Student: The target is hydrogenase maturation factor HypA: MHEYSVAKRLFDLALKAALQYGAERVLEVRVVIGELSLVRHEQLAFWFKELSRGTVLEGAELAIEAEPGEIACPACGYRGPISLADDPAYHLALPTLRCPECGARARVVRGRDCVLKSIRIEKSEKNRGARAGPPKAGPSASGPL

The starting minibinder is: NPPPPSKAQFLLHPKPMIRILRIGLKPFEKDPEKTLSNAKDIIEDAEEVLKQAENEKDKRKLKKALKELEKAVKKYEKENQ

Backbone model:
């Protein structure tokens, strides 16, 4: 999965959330990027910014959290991090991961995904009944009817 | 007042997609494989947006930008074998 496609997926999720909560503007988008995703954070941010132009997401801060990789070995029961020092191709090779304890094929249990964690929004002004209610008073105090 | 966003706001709109298509191969790194892979993913998204586009002016602009990026990808591949 490449940085454009990851950015587009995260953008679509953030936009959907912003619209569901009635955001007028999004102030911050917080994402978790797995170490084993091999996504470069600068490239992700570039595509996210370009996708966001002209939307409620424009100008939002993109806060990137890294998530460490974790594997589970069905052969020997190891569960934990992987050693990057012993296999520099481990990140770049086919999605074949080997257990550091026994060398058998292992499963990724954490750090493969890129996920939307949260958004922080600025909500719409109270303009839905503005033609009926006074502009300066709270809706309950003035009764817009 | 502008109309409220529709459910179509969850998809890339033609204008943002045209802008993305025009960036496509912009050289901000020297990795031809990654540059081409990103451009091909952009082409796939643009094809999906084109299927859903209803405005004929937007469709023509999308088709033009899409064709230009496809041509540039073919040229880039030959030059960076």
């Amino acid at each position: 999965m490449h940085e454009y496609s990851v950015a587009k997926r995260l953008f679509d999720l953030a936009l959907k959330a912003a619209l569901q909560y009635g955001a007028e503007r999004v102030l911050e988008v917080r994402v978790v990027i797995g170490e084993l995703s091999l996504v470069r954070h600068e490239q992700l941010a570039f595509w996210f910014k370009e996708l966001s132009r002209g939307t409620v997401l424009e100008g939002a801060e993109l806060a990137i959290e890294a998530e460490p990789g974790e594997i589970a070995c069905p052969a020997c029961g190891y569960r934990g991090p992987i050693s990057l020092a012993d296999d520099p191709a481990y990140h770049l090779a086919l999605p074949t991961l080997r257990c550091p304890e026994c060398g058998a094929r292992a499963r990724v249990v954490r750090g493969r995904d890129c996920v939307l964690k949260s958004i922080r929004i600025e909500k719409s002004e109270k303009n839905r009944g503005a033609r009926a209610g006074p502009p300066k008073a709270g809706p309950s105090a003035s009764g817009p009817l | 007042n502008p109309p409220p966003p529709s459910k179509a706001q969850f998809l890339l709109h033609p204008k943002p997609m045209i802008r993305i298509l025009r960036i496509g191969l912009k050289p901000f790194e020297k990795d031809p494989e990654k540059t081409l892979s990103n451009a091909k993913d952009i082409i796939e998204d643009a094809e999906e947006v084109l299927k859903q586009a209803e405005n004929e002016k937007d469709k023509r602009k999308l088709k033009k930008a899409l064709k230009e990026l496809e041509k540039a990808v073919k040229k880039y591949e030959k030059e960076n074998q």

All structures and binding effects here are computed, not measured.

What comes of mutating binder Phe10 to Asn and Leu21 to Ala? Loop residue Phe10 grazes target Leu15, while Leu21, in helix 1, has no steady contact.

Tutor: The pair is predicted to be tolerated. Neither replacement engages the target, so the original side chains probably contribute little here. The start remains the working design.

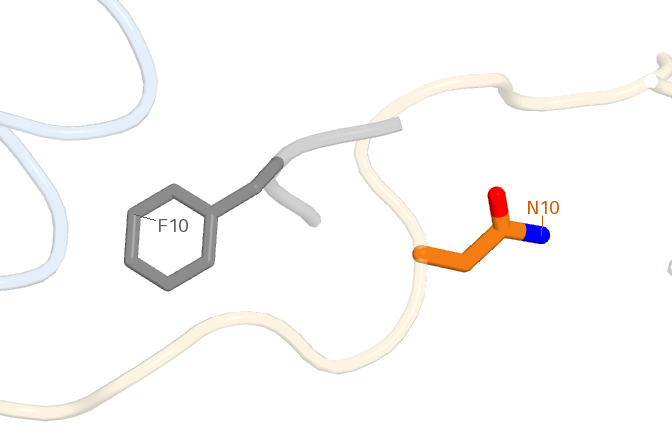
Phe10 to Asn, with the old side chain gray and the new orange; target residues, blue elsewhere, are too distant to appear. The close-ups each come from a single predicted structure, whose polar contacts are dashed; the text follows the consensus of the predictions, so the two can differ.

Student: What about Gln9 to Leu with Arg19 to Val? Gln9, in the loop, has no lasting partner. Arg19, in helix 1, hydrogen-bonds to the backbone of target Glu50 and Arg53, resting against the latter despite their like charges.

Tutor: Computed binding goes down sharply, with no reliable pose. Valine's side chain cannot make those hydrogen bonds, which may contribute.

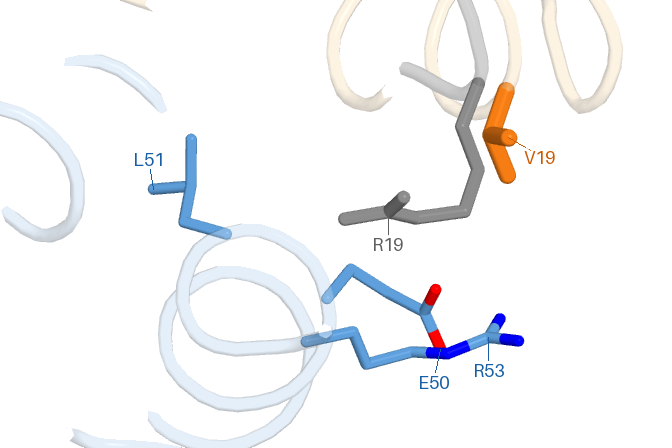
Arg19 to Val beside target Glu50, Leu51 and Arg53.

Student: And Pro5 to Leu with Gln9 to Met, both loop positions without steady contacts?

Tutor: Computed binding holds level, so neither is kept. The new residues stay unengaged, although a shifted pose brings binder Phe10 against target Lys8 and Asp12.

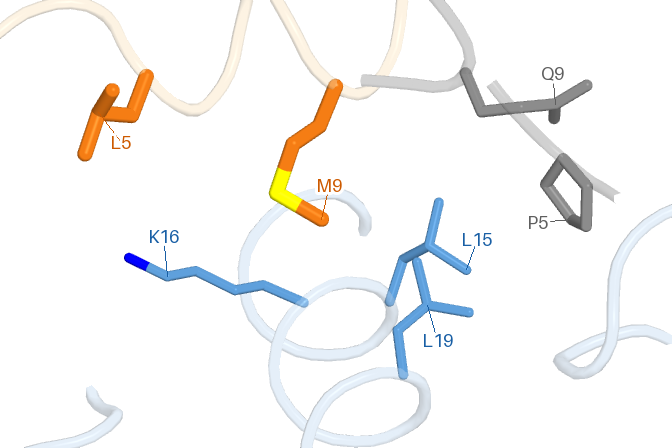
Gln9 to Met and Pro5 to Leu, with target Leu15, Lys16 and Leu19.

Student: How does Pro5 to Met fare with Ile20 to Asp? Ile20, in helix 1, nestles against target Trp47, Glu50 and Leu51.

Tutor: This variant is predicted to be damaging, and its placement is uncertain. A carboxylate probably suits neither the hydrophobic patch nor its acidic neighbor.

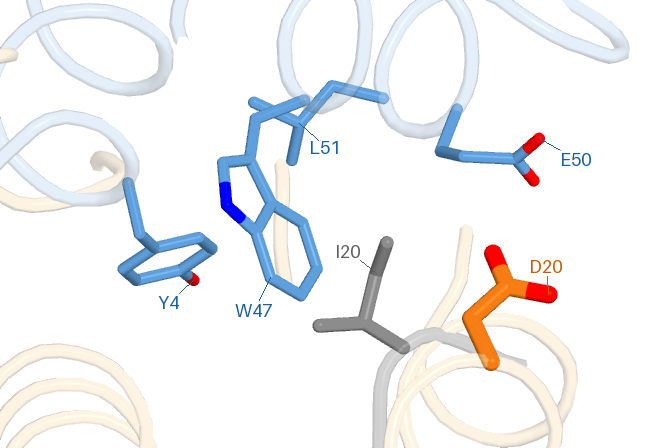
Ile20 to Asp among target Tyr4, Trp47, Glu50 and Leu51.

Student: What of Arg19 to Glu plus Asp41 to Arg? Asp41, in helix 2, touches target Tyr4 and hydrogen-bonds to target Ser5.

Tutor: Computed binding goes far down, leaving no dependable pose. Either charge reversal could disrupt hydrogen bonding.

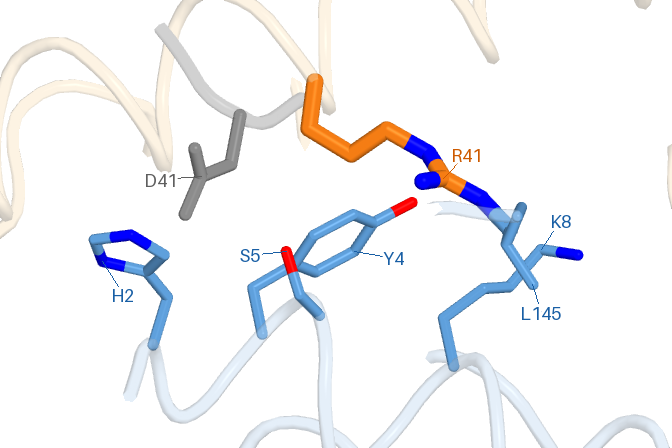
Asp41 to Arg near target His2, Tyr4, Ser5 and Lys8.

Student: And Phe10 to Asn with Lys34 to Glu? Lys34, in helix 2, forms a salt bridge with target Glu3, near target Arg40.

Tutor: They are predicted to be severely damaging, with no clear docking. Since Asn10 is tolerated in another pairing, the likelier cause is trading that salt bridge for repulsion.

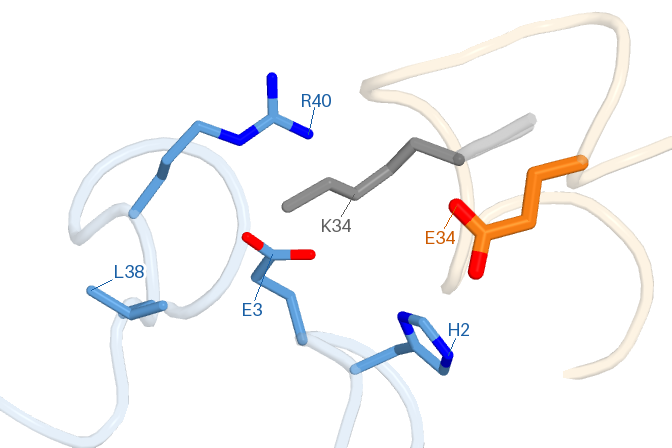
Lys34 to Glu with target His2, Glu3, Leu38 and Arg40.

Student: Suppose Lys34 to Arg, at that salt bridge, accompanies Ile20 to Val, at the hydrophobic patch?

Tutor: Computed binding is about unchanged, and the working design stands. Arg34 keeps the bridge and hydrogen-bonds to target Leu38's backbone. In the shifted pose, Val20 meets target Tyr4 and Trp47 but leaves Glu50 and Leu51. Gains and losses may cancel.

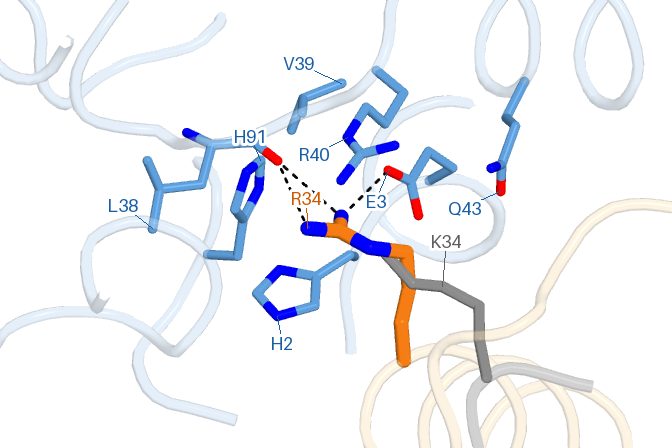
Lys34 to Arg near target Glu3, Leu38 and Arg40.

Student: What about Arg19 to Pro and Ile20 to Met, where both originals contact target Glu50?

Tutor: Computed binding goes down steeply, and no trustworthy pose emerges. Proline may distort the helix while removing arginine's hydrogen bonds, but methionine could also fit poorly.

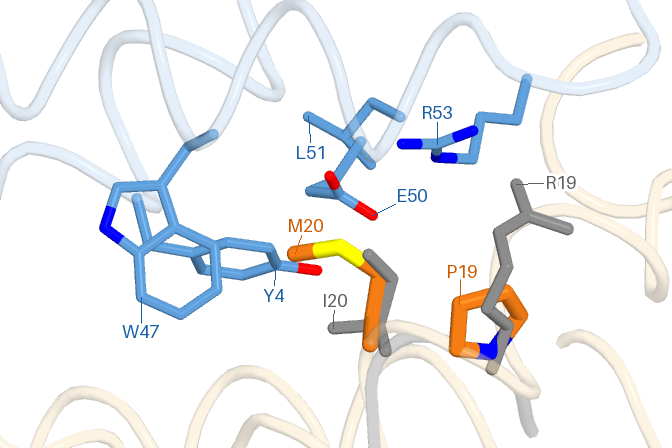
Ile20 to Met and Arg19 to Pro, with target Trp47, Glu50 and Arg53.

Student: And Arg19 to Glu with Asp41 to Phe, replacing the partners of target Glu50 and Ser5?

Tutor: That is predicted to be damaging, with the pose unresolved. Glu19 may repel target Glu50, and phenylalanine cannot reproduce aspartate's hydrogen bond.

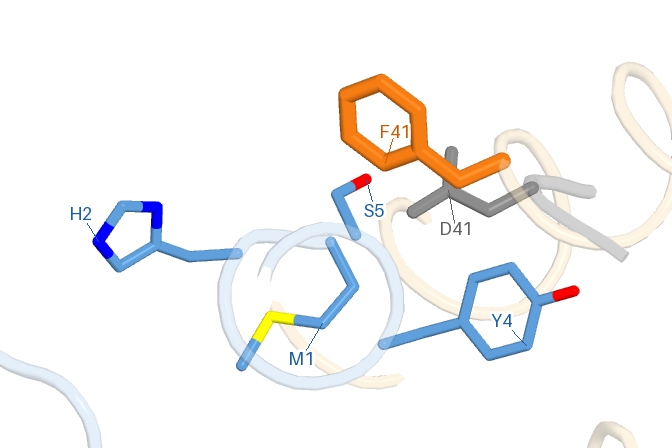
Asp41 to Phe beside target Met1, His2, Tyr4 and Ser5.

Student: How about Phe10 to Tyr, by target Leu15, with Arg19 to Lys, by target Glu50 and Arg53?

Tutor: Computed binding goes down, without a convincing pose. Positive charge alone may not replace arginine's branched hydrogen-bonding group, though tyrosine could be responsible instead.

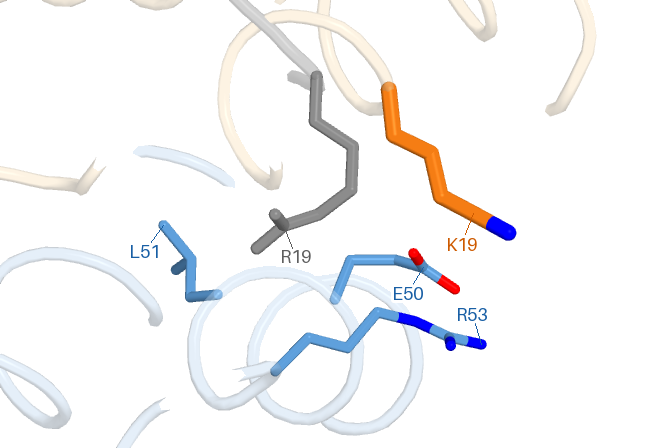
Arg19 to Lys near target Glu50, Leu51 and Arg53.

Student: And Phe10 to Tyr with Ile20 to Val, at the patch around target Trp47?

Tutor: The combination is predicted to be damaging, and no firm pose explains why. Valine is tolerated alongside Arg34, so perhaps tyrosine hurts, or that arginine masks a cost of valine.

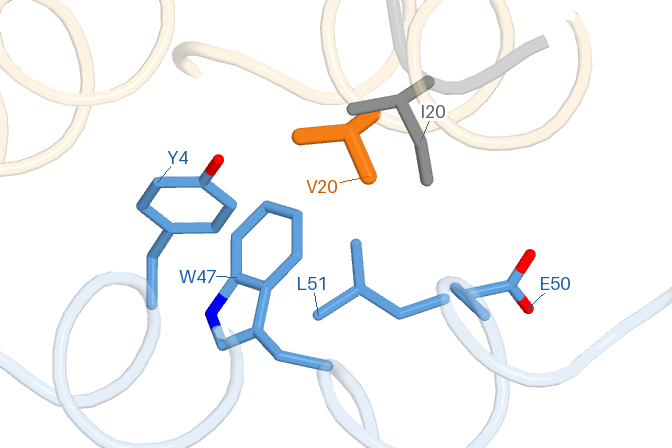
Ile20 to Val among target Tyr4, Trp47, Glu50 and Leu51.

Student: What follows from Pro3 to Asn and Ser37 to Asp? Loop residue Pro3 has no stable contact; Ser37, in helix 2, touches and hydrogen-bonds to target His2.

Tutor: Computed binding goes up greatly, and this becomes the working design. Asp37 keeps both interactions, while Asn3 stays unengaged. The pose shifts: binder Asp41 also bonds to target His2, and binder Phe10 gains a backbone hydrogen bond to target Lys8 and packing against Asp12. Negative charge may suit the target's amino terminus, but neither mutation is tested alone.

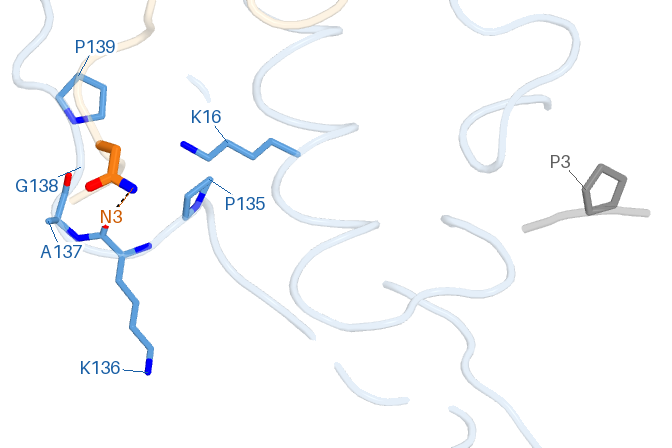
Pro3 to Asn with target Lys16 and Pro135 through Pro139.

Student: From there, what about Phe10 to Gly and Ile20 to Val? Phe10 now lies against target Asp12, Leu15 and Lys16, and Ile20 against target Trp47 and Glu50.

Tutor: They are predicted to be highly damaging. Gly10 only brushes target Asp12, and Val20 rests on target Tyr4 instead. Shrinking both side chains probably sacrifices too much packing.

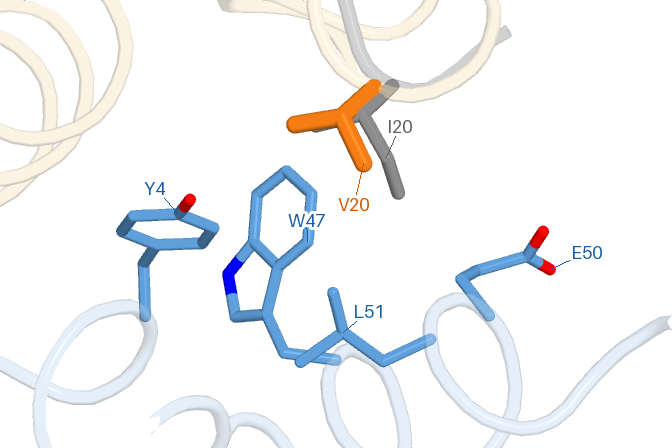
Ile20 to Val beside target Tyr4, Trp47, Glu50 and Leu51.

Student: And Gln9 to Met with Glu29 to Arg? Gln9 skims target Asp12; Glu29, in helix 1, has no steady partner.

Tutor: This variant is predicted to be advantageous, and both mutations join the working design. Met9 lies against target Asp12 and Lys16, with a backbone hydrogen bond to the former; Arg29 stays free. Binder Asp37 moves its hydrogen bond to target Met1's backbone. The added loop contacts may help, though the charge reversal could matter too.

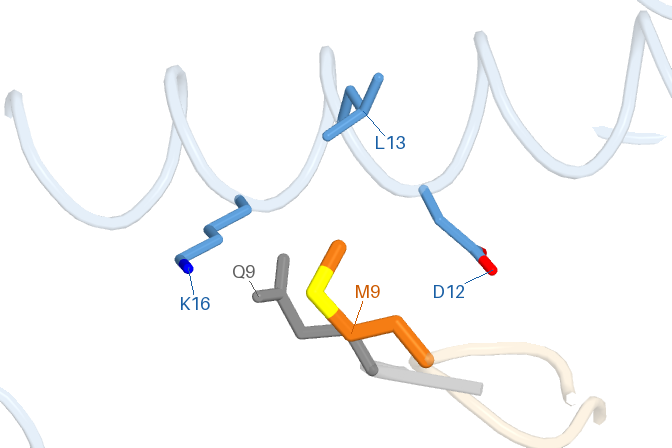
Gln9 to Met near target Asp12, Leu13 and Lys16.

Student: What of Asp37 to His and Asp41 to Leu? The first aspartate hydrogen-bonds to target Met1, the second to target His2 and Ser5.

Tutor: Computed binding goes down heavily, and the binder cannot be placed reliably. Removing both carboxylates probably dismantles that polar network.

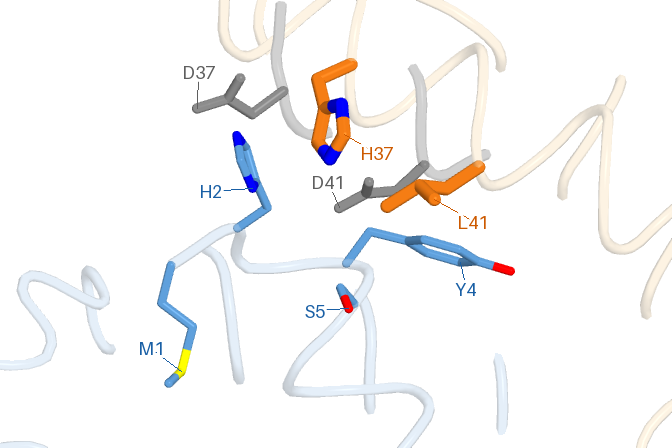
Asp41 to Leu and Asp37 to His, with target Met1, His2, Tyr4 and Ser5.

Student: And Asp41 to Glu, in that network, with Gly24 to Arg? Gly24, in helix 1, just reaches target Trp47.

Tutor: The pair is predicted to be very damaging, with no settled pose. Arginine may crowd the tryptophan, or glutamate may be too long for aspartate's hydrogen bonds.

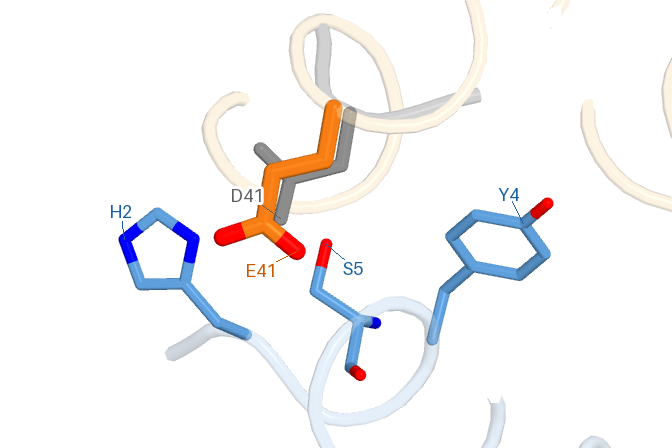
Asp41 to Glu beside target His2, Tyr4 and Ser5.

Student: What about Phe10 to Gly with Glu33 to Lys? Phe10 contacts target Lys8, Asp12, Leu15 and Lys16; Glu33, in helix 2, has no lasting contact.

Tutor: They are predicted to be tolerated, but are not kept. Gly10 retains the backbone bond to target Lys8, Lys33 stays free, and binder Met9 loses its contacts. New packing may compensate: binder Pro27 meets target Phe46 and Trp47, and binder Phe28 meets target Glu42.

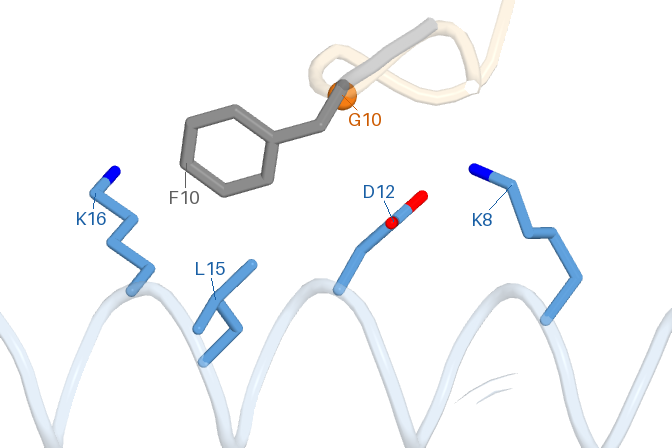
Phe10 to Gly with target Lys8, Asp12, Leu15 and Lys16.

Student: Which design comes out best?

Tutor: The one carrying Pro3 to Asn, Gln9 to Met, Glu29 to Arg and Ser37 to Asp, with computed binding far above the start: NPNPPSKAMFLLHPKPMIRILRIGLKPFRKDPEKTLDNAKDIIEDAEEVLKQAENEKDKRKLKKALKELEKAVKKYEKENQ

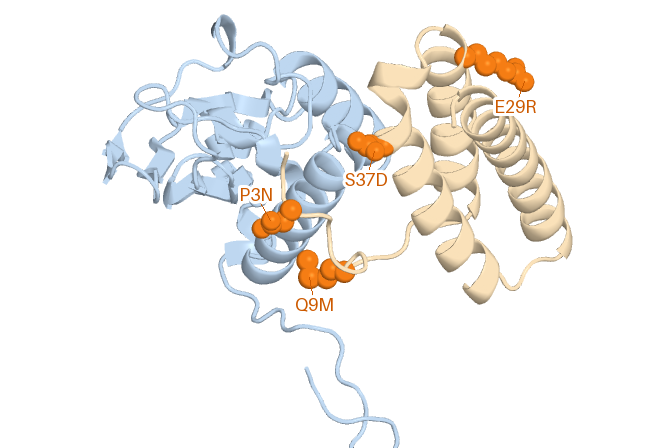
The final complex, with the target pale blue, the binder pale orange and mutated side chains as orange spheres.

Student: So what does HypA want from a binder?

Tutor: The predictions favor short polar side chains, binder Asp37, Asn38, Asp41 and Asp45, hydrogen-bonding to the target's Met1 to Ser5 stretch. They favor hydrophobic Ile20, Ile23 and Ile42 around target Trp47, Arg19 beside target Glu50, and lysine or arginine at binder position 34. Binder Met9 and Phe10 add packing near target Asp12 and Lys16, though that packing is not always required.

Because the mutations come in pairs, the warnings are inferences. The predictions argue against replacing binder Arg19 or Asp41, putting acids at positions 20 or 34, adding bulk at 24, or shrinking 10 and 20 together.